# A nanobody against a Spirosoma pentapeptide repeat protein

The surface this nanobody covers is a stretch of loops on a pentapeptide repeat-containing protein from Spirosoma, where leucines and other nonpolar side chains lie among charged and polar ones. All structures and changes in binding described here come from computation, not experiment.

The target sequence, possibly one domain of the protein: MHTFYLQTCDGDLIAEVSIAENSLTMAVQQAIDNNIDLSDADFQGKNLDSLLAAGAQLNRANFSQSSLVGADFSGAQLKDTSFAYADLTGAIFSNSSLNLLTDFTGSIMMNTIYETG

The starting nanobody: QVQLQESGGGLVQAGDSLRLSCTTSGSMSSFDSVGWFRQAPGEEREFGASINNDGITIYADSVKGRFTISRDNAKNTVYLQMNSLKAEDTAVYYCAAVRRSRSGYRSYTIYWGQGTQVTVSS

A model of the two together, with the target as the first chain:
């Protein structure tokens, strides 16, 4: 078993996730599947390729400098969320909740589905 | 000292088009994102559209397909082209710009224009 500690940007514990796989992506996936609110979560610089985050609560989360290749954020809450300098190749943002403060500065947007609605 | 000045508002008929302009007092590239909000009488100010320095655009569902945001860095101006206007588009339209600080995570300042009235009759 591998234990993952999901934390806010201020260092507060959101969830402790123990899974058989040594995969942060799978741990975050389990948290999302259990409807854990990941608002303010700190994922800076992490590898989260292929994350299935449809409908996830991720407002104000920090994905800056992360790898999110092929990640699915369809319908996710992403207000004030940072993707600055993230690799978003092939990522999907269909019907996600974005605002002026959602930050895509310097991100890689190859084949990214970006439009809301 | 940042100043945002909207122009191009007015009274139009349903189905008409209108183009709003927002001119910044400094270099447009000094803002991480620039965009438009609107506020109908008795409503909260709502996000409409934005464009960042990389040309990435975001649209609210209520305006997608009818409104187009663009910018002209040489003129320090951002535009909102509004097509197929409806009575529910009647609002004061505000230009907004975001400058992010590098001194902390999610440290930013939002600058607002004074607004321009758009009224869509019938």
């Amino acid at each position: 078993m591998h234990t993952f500690y999901l934390q806010t940007c201020d260092g507060d514990l959101i969830a402790e996730v123990s899974i058989a796989e040594n995969s942060l992506t799978m741990a975050v996936q389990q948290a999302i599947d259990n409807n854990i609110d990941l608002s303010d979560a700190d994922f800076q610089g992490k590898n989260l390729d292929s994350l299935l985050a449809a409908g996830a609560q991720l407002n104000r989360a920090n994905f800056s400098q992360s790898s999110l290749v092929g990640a699915d954020f369809s319908g996710a809450q992403l207000k004030d969320t940072s993707f600055a300098y993230a690799d978003l190749t092939g990522a999907i943002f269909s019907n996600s909740s974005l605002n002026l403060l959602t930050d895509f500065t310097g991100s890689i947007m190859m084949n990214t589905i970006y439009e809301t609605g | 000292q940042v100043q945002l000045q909207e122009s191009g508002g007015g009274l139009v008929q349903a189905g008409d088009s209108l183009r709003l302009s927002c001119t910044t007092s400094g270099s447009m590239s000094s803002f991480d994102s620039v965009g438009w909000f609107r506020q109908a009488p008795g409503e909260e100010r709502e996000f409409g559209a934005s464009i960042n320095n990389d040309g990435i655009t975001i649209y609210a569902d209520s305006v997608k397909g009818r409104f187009t945001i663009s910018r002209d860095n040489a003129k320090n101006t951002v535009y909102l082209q509004m097509n197929s206007l409806k009575a529910e588009d009647t609002a004061v339209y505000y230009c907004a710009a975001v400058r992010r600080s590098r001194s902390g995570y999610r440290s930013y300042t939002i600058y607002w224009g004074q607004g321009t009235q758009v009224t869509v009759s019938s």

Residues are numbered sequentially along each chain, not by an antibody scheme. Each step makes replacements in the parent sequence, the best design so far, and is compared with it.

## CDR3 beside the target's L101 and D103

What follows from R to Q at position 100 with Y to P at position 108, both in CDR3? The variant scores far below the parent sequence. Binder R100 forms a salt bridge with target D103 and a hydrogen bond to the backbone of L101, against which binder Y108 rests. The variant has no reliable binding pose, and the two effects cannot be separated.

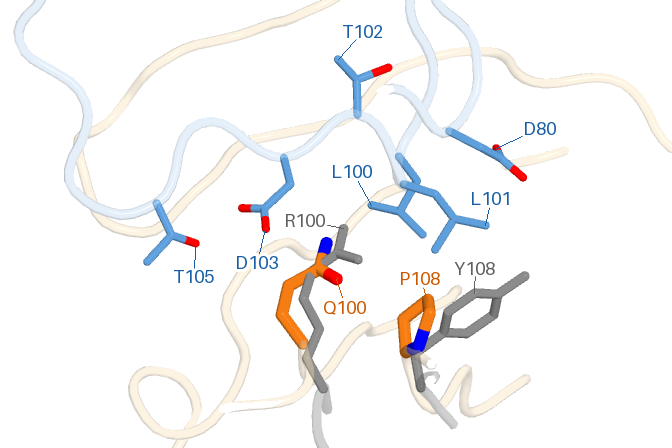
R to Q at position 100 and Y to P at position 108 near L101 and D103, with old side chains gray, new ones orange and target residues blue. Throughout, dashed lines are the polar contacts of just the one model drawn; some don't hold up in repeat predictions, and the text doesn't count them.

And R to F at position 100? This comes out ahead in the prediction and becomes the parent sequence. The ring gives up arginine's polar bonds but lies against target L101 and D103, while binder R102 gains contact with target T105. Covering the leucine may be worth more than pairing charges here.

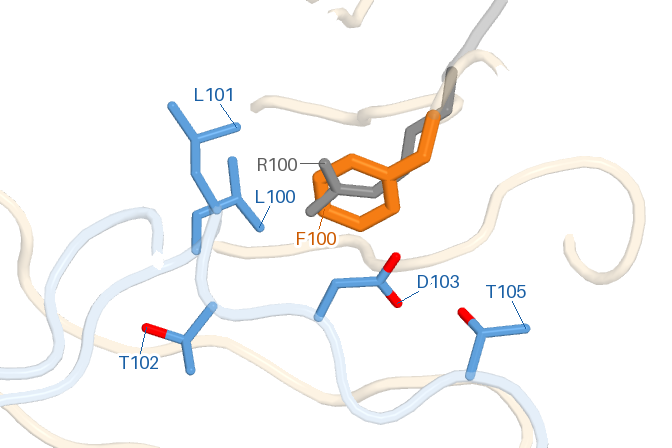
R to F at position 100, with target L101 and D103.

## CDR2 at the target's L100

How does S to V at position 50 fare? It is predicted to bind far worse. Valine touches target L100 as serine does, but the binder's framework F47 loses that leucine, and its R102 loses a hydrogen bond to target T105. The branched side chain probably crowds a close fit.

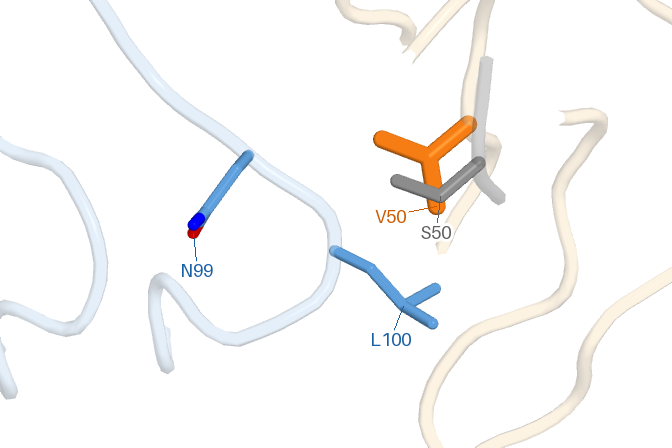
S to V at position 50, with target N99 and L100.

What about S to E at position 50? It too is far inferior by the score, and its placement on the target is uncertain. Glutamate would put both bulk and charge against target L100, so both replacements suggest a need for a small residue.

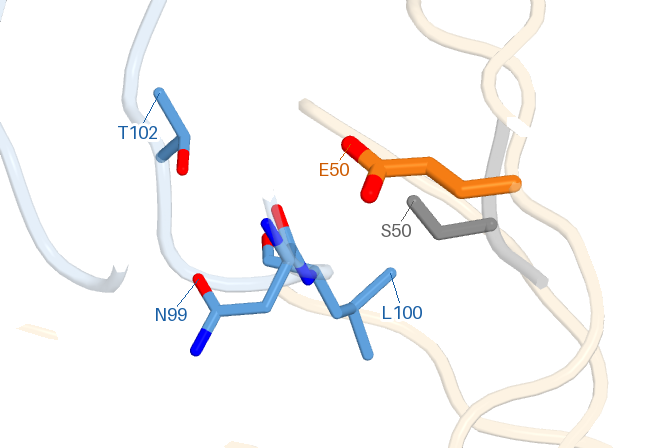
S to E at position 50, with target N99, L100 and T102.

## CDR3 and the neighboring loops

What comes of D to L at position 54 in CDR2 with R to L at position 106 in CDR3? The pair comes out behind in the prediction. Position 54 goes from grazing target F104 to packing against it, and position 106 still only brushes target D80. Binder S33 gains target L100, but F47 loses N99 and L100, and R102 loses its salt bridge to D103. These losses may outweigh the added nonpolar contact.

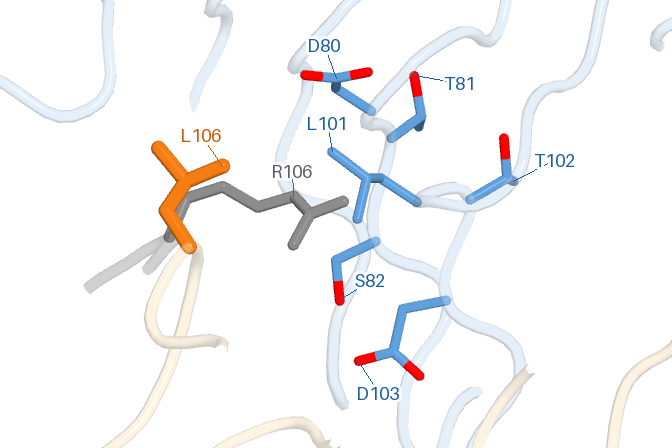
R to L at position 106, with target D80, S82 and L101.

How does I to E at position 110 in CDR3 compare? It scores below the parent sequence. The isoleucine has no consistent target contact in this parent, and glutamate only skims target L101. The contacts explain little, though a charge beside leucine may be unfavorable.

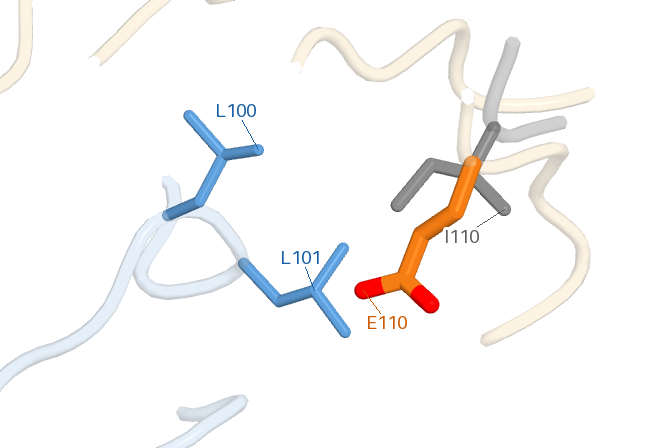
I to E at position 110, with target L100 and L101.

What happens with D to L at position 32 in CDR1 and R to Y at position 102 in CDR3? The variant is far inferior by the score and has no dependable pose. Binder D32 hardly reaches target T105, whereas R102 hydrogen-bonds to it and forms a salt bridge with target D103. Tyrosine cannot supply that charge, but either replacement could be responsible.

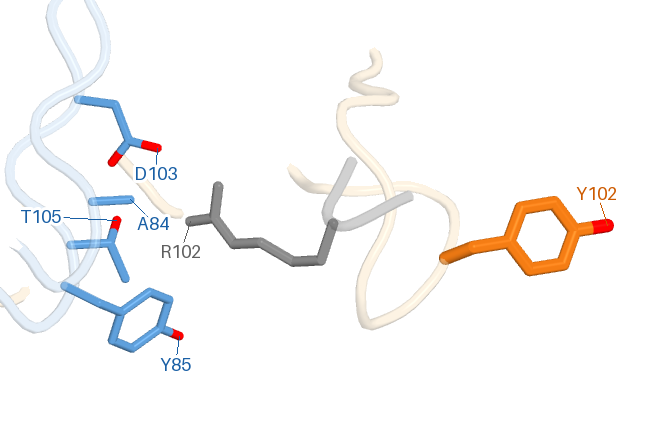
R to Y at position 102, laid onto the earlier pose, with target Y85, D103 and T105.

Where do F to K at position 100 and R to P at position 106 lead? They come out far behind in the prediction. Lysine forms a salt bridge with target D103 but lacks the ring's contact with L101, and proline loses a faint touch on D80. Binder S33 gains target L100, while R102 loses D103 and T105. The lysine may simply displace R102 as the aspartate's partner, and proline may distort the loop.

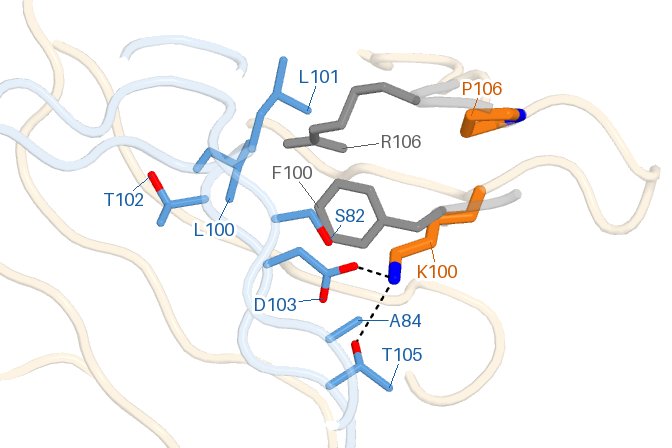
F to K at position 100 and R to P at position 106, with target L101, D103 and T105.

And R to H at position 102 with Y to V at position 108? This pair is predicted to bind worse. Histidine touches target Y85 and T105, but offers D103 a hydrogen bond in place of a salt bridge. Valine scarcely reaches target L101, which tyrosine covers. Either change could account for the drop.

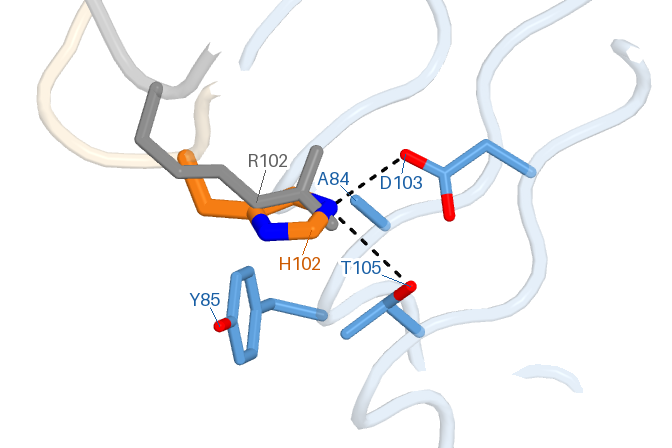
R to H at position 102, with target Y85, D103 and T105.

## CDR2 near the target's F104 and L98, and CDR3 position 102

What does I to V at position 56 in CDR2 do? It scores above the parent sequence and is carried forward. Both side chains sit against target F104, M109 and Y114, so the contacts do not explain the gain. One carbon fewer may fit this nonpolar patch more comfortably.

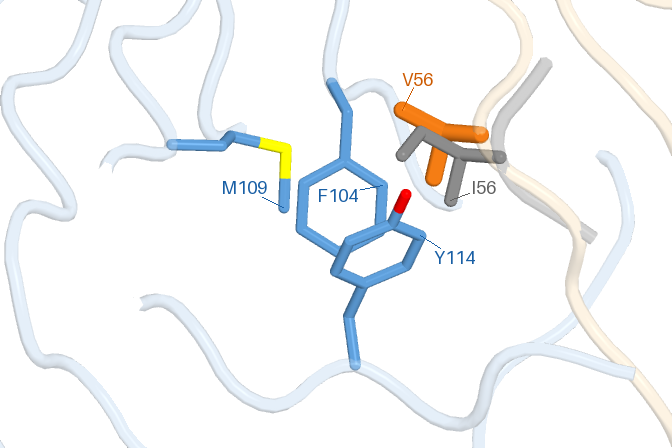
I to V at position 56, with target F104, M109 and Y114.

How does R to P at position 102 fare? It is inferior by the score. Proline keeps none of arginine's contacts with target D103 and T105. Binder Y105 and R106 also lose hydrogen bonds to the backbone at target N62 and D80, suggesting that the effect spreads along CDR3.

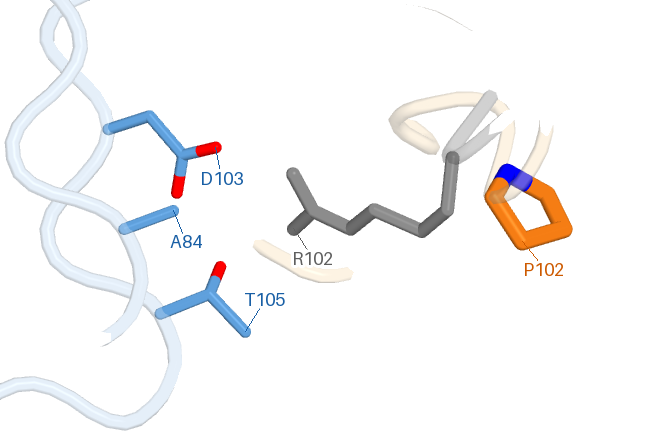
R to P at position 102, with target A84, D103 and T105.

What if I to A at position 58 in CDR2 accompanies R to P at position 102? The pair is predicted to bind better and becomes the parent sequence. Alanine keeps target L98 and trades F104 for N99, while proline gives up D103 and T105 and just grazes Y85. Binder D54 gains a backbone hydrogen bond to target Y114, T57 gains one to E115, and S33 reaches L100. Binder D54 lets go of target G106, and K64 loses its salt bridge to E115. Since proline alone scores below the same parent, the gain points to alanine, which may let CDR2 settle closer.

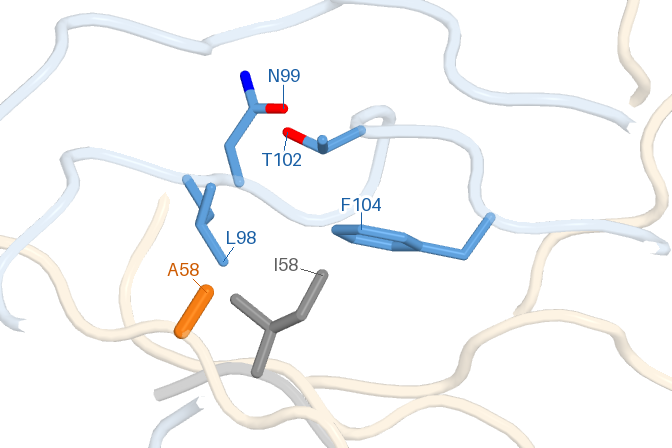
I to A at position 58, with target L98, N99 and F104.

What then of A to V at position 58? It comes out far behind in the prediction. Valine keeps target L98 but loses N99, and hydrogen bonds from binder D54 and T57 to target Y114 and E115 disappear. This supports the idea that bulk here holds CDR2 away from the target.

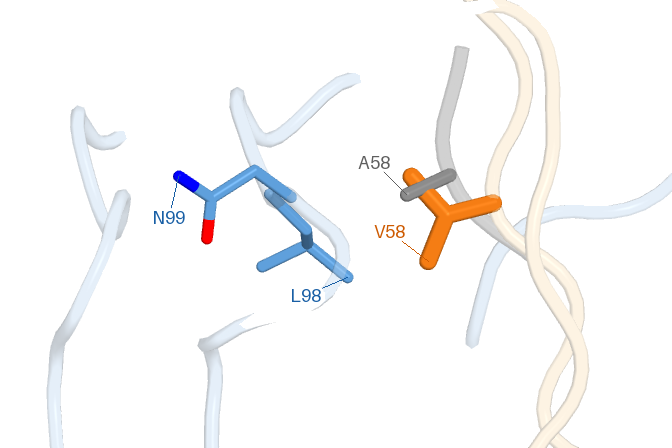
A to V at position 58, with target L98 and N99.

## Glycines in CDR1 and CDR2, and CDR3 position 105

What results from G to M at position 35 in CDR1 with G to R at position 55 in CDR2? The variant scores far below the parent sequence, with no trustworthy pose. Binder G35 lightly touches target L100, and G55 skirts Y114, E115 and T116. Long side chains may not fit at one or both sites.

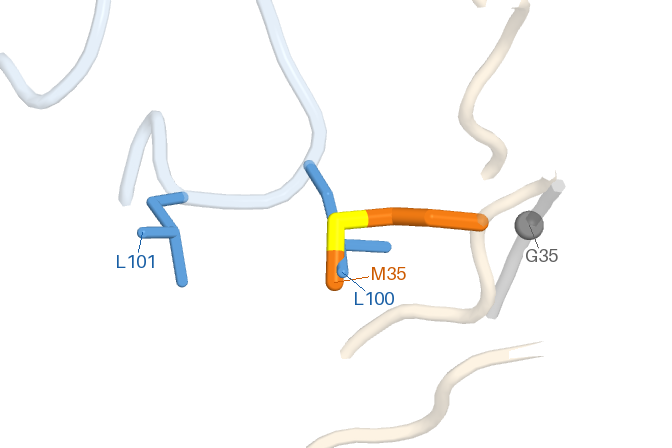
G to M at position 35, laid onto the earlier pose, with target L100 and L101.

How does Y to E at position 105 in CDR3 turn out? It is predicted to bind worse. Tyrosine lies against target C9 and N62 and hydrogen-bonds to the backbone of R60, whereas glutamate makes no lasting contact. Binder R106 picks up R60 and N62, apparently without making up for the ring.

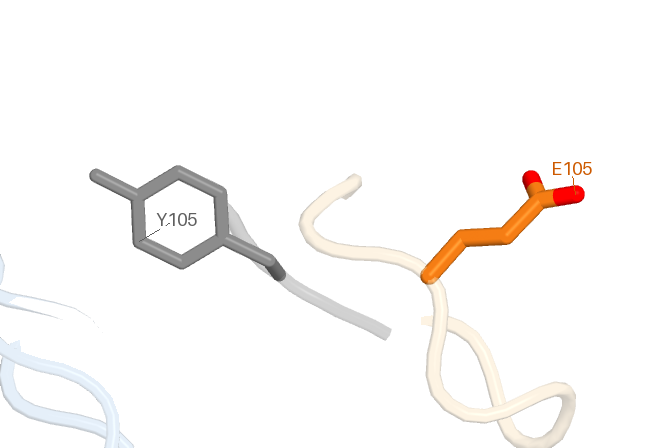
Y to E at position 105, with the old binder laid onto the new pose and no target residue close enough to draw.

And V to A at position 56 with Y to K at position 105? The pair is far inferior by the score, and its pose is unresolved. It removes the valine against target F104 and Y114 and the ring against C9 and N62. Both losses plausibly matter, but their shares are unknown.

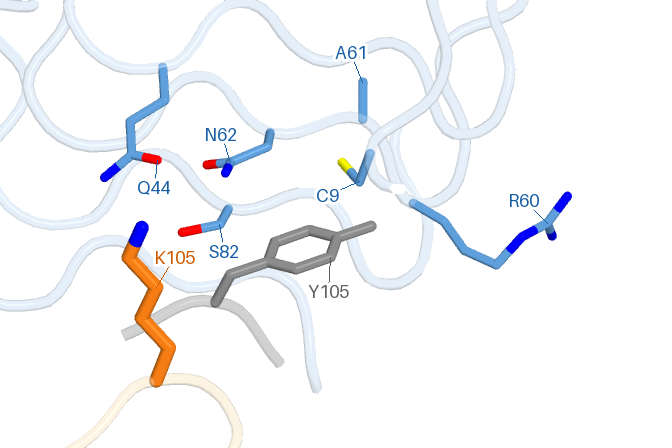
Y to K at position 105, laid onto the earlier pose, with target C9, R60 and N62.

## The whole interface

The best design carries V56, A58, F100 and P102. It is predicted to bind far better than the starting nanobody, with a confidently modelled interface.

Its sequence: QVQLQESGGGLVQAGDSLRLSCTTSGSMSSFDSVGWFRQAPGEEREFGASINNDGVTAYADSVKGRFTISRDNAKNTVYLQMNSLKAEDTAVYYCAAVRFSPSGYRSYTIYWGQGTQVTVSS

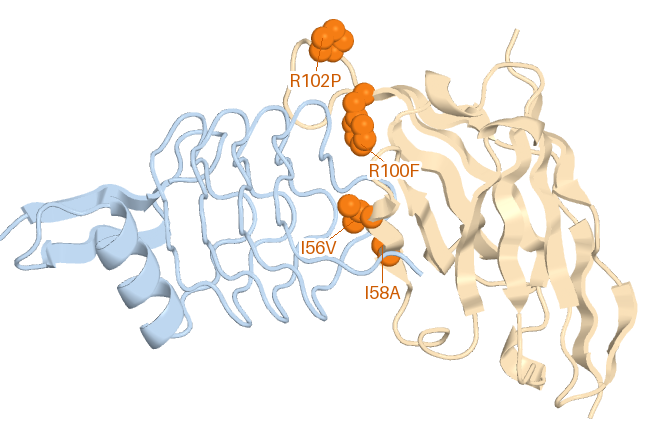
The final complex, with the target pale blue, the binder pale orange and side chains that differ from the start as orange spheres.

The predictions favor a close, largely nonpolar fit around the target's L100 and L101. Binder S33, F37, F47, V98 and a small S50 surround the first leucine, while an aromatic F100, V98, Y108 and I110 cover the second. In CDR2, they favor valine at 56 against target F104 and Y114, and alanine at 58, which appears to leave room for backbone hydrogen bonds to Y114 and E115. Binder Y105 holds the edge at target C9, R60 and N62.

They disfavor extra bulk at binder positions 50 and 58, and glutamate at 50, 105 or 110. Long side chains at 35 and 55 are suspect, though tried only together. Proline at 102 is unfavorable alone, and the best design carries it only alongside A58. Salt bridges to target D103 and E115 appear dispensable when the packing and backbone fit are good.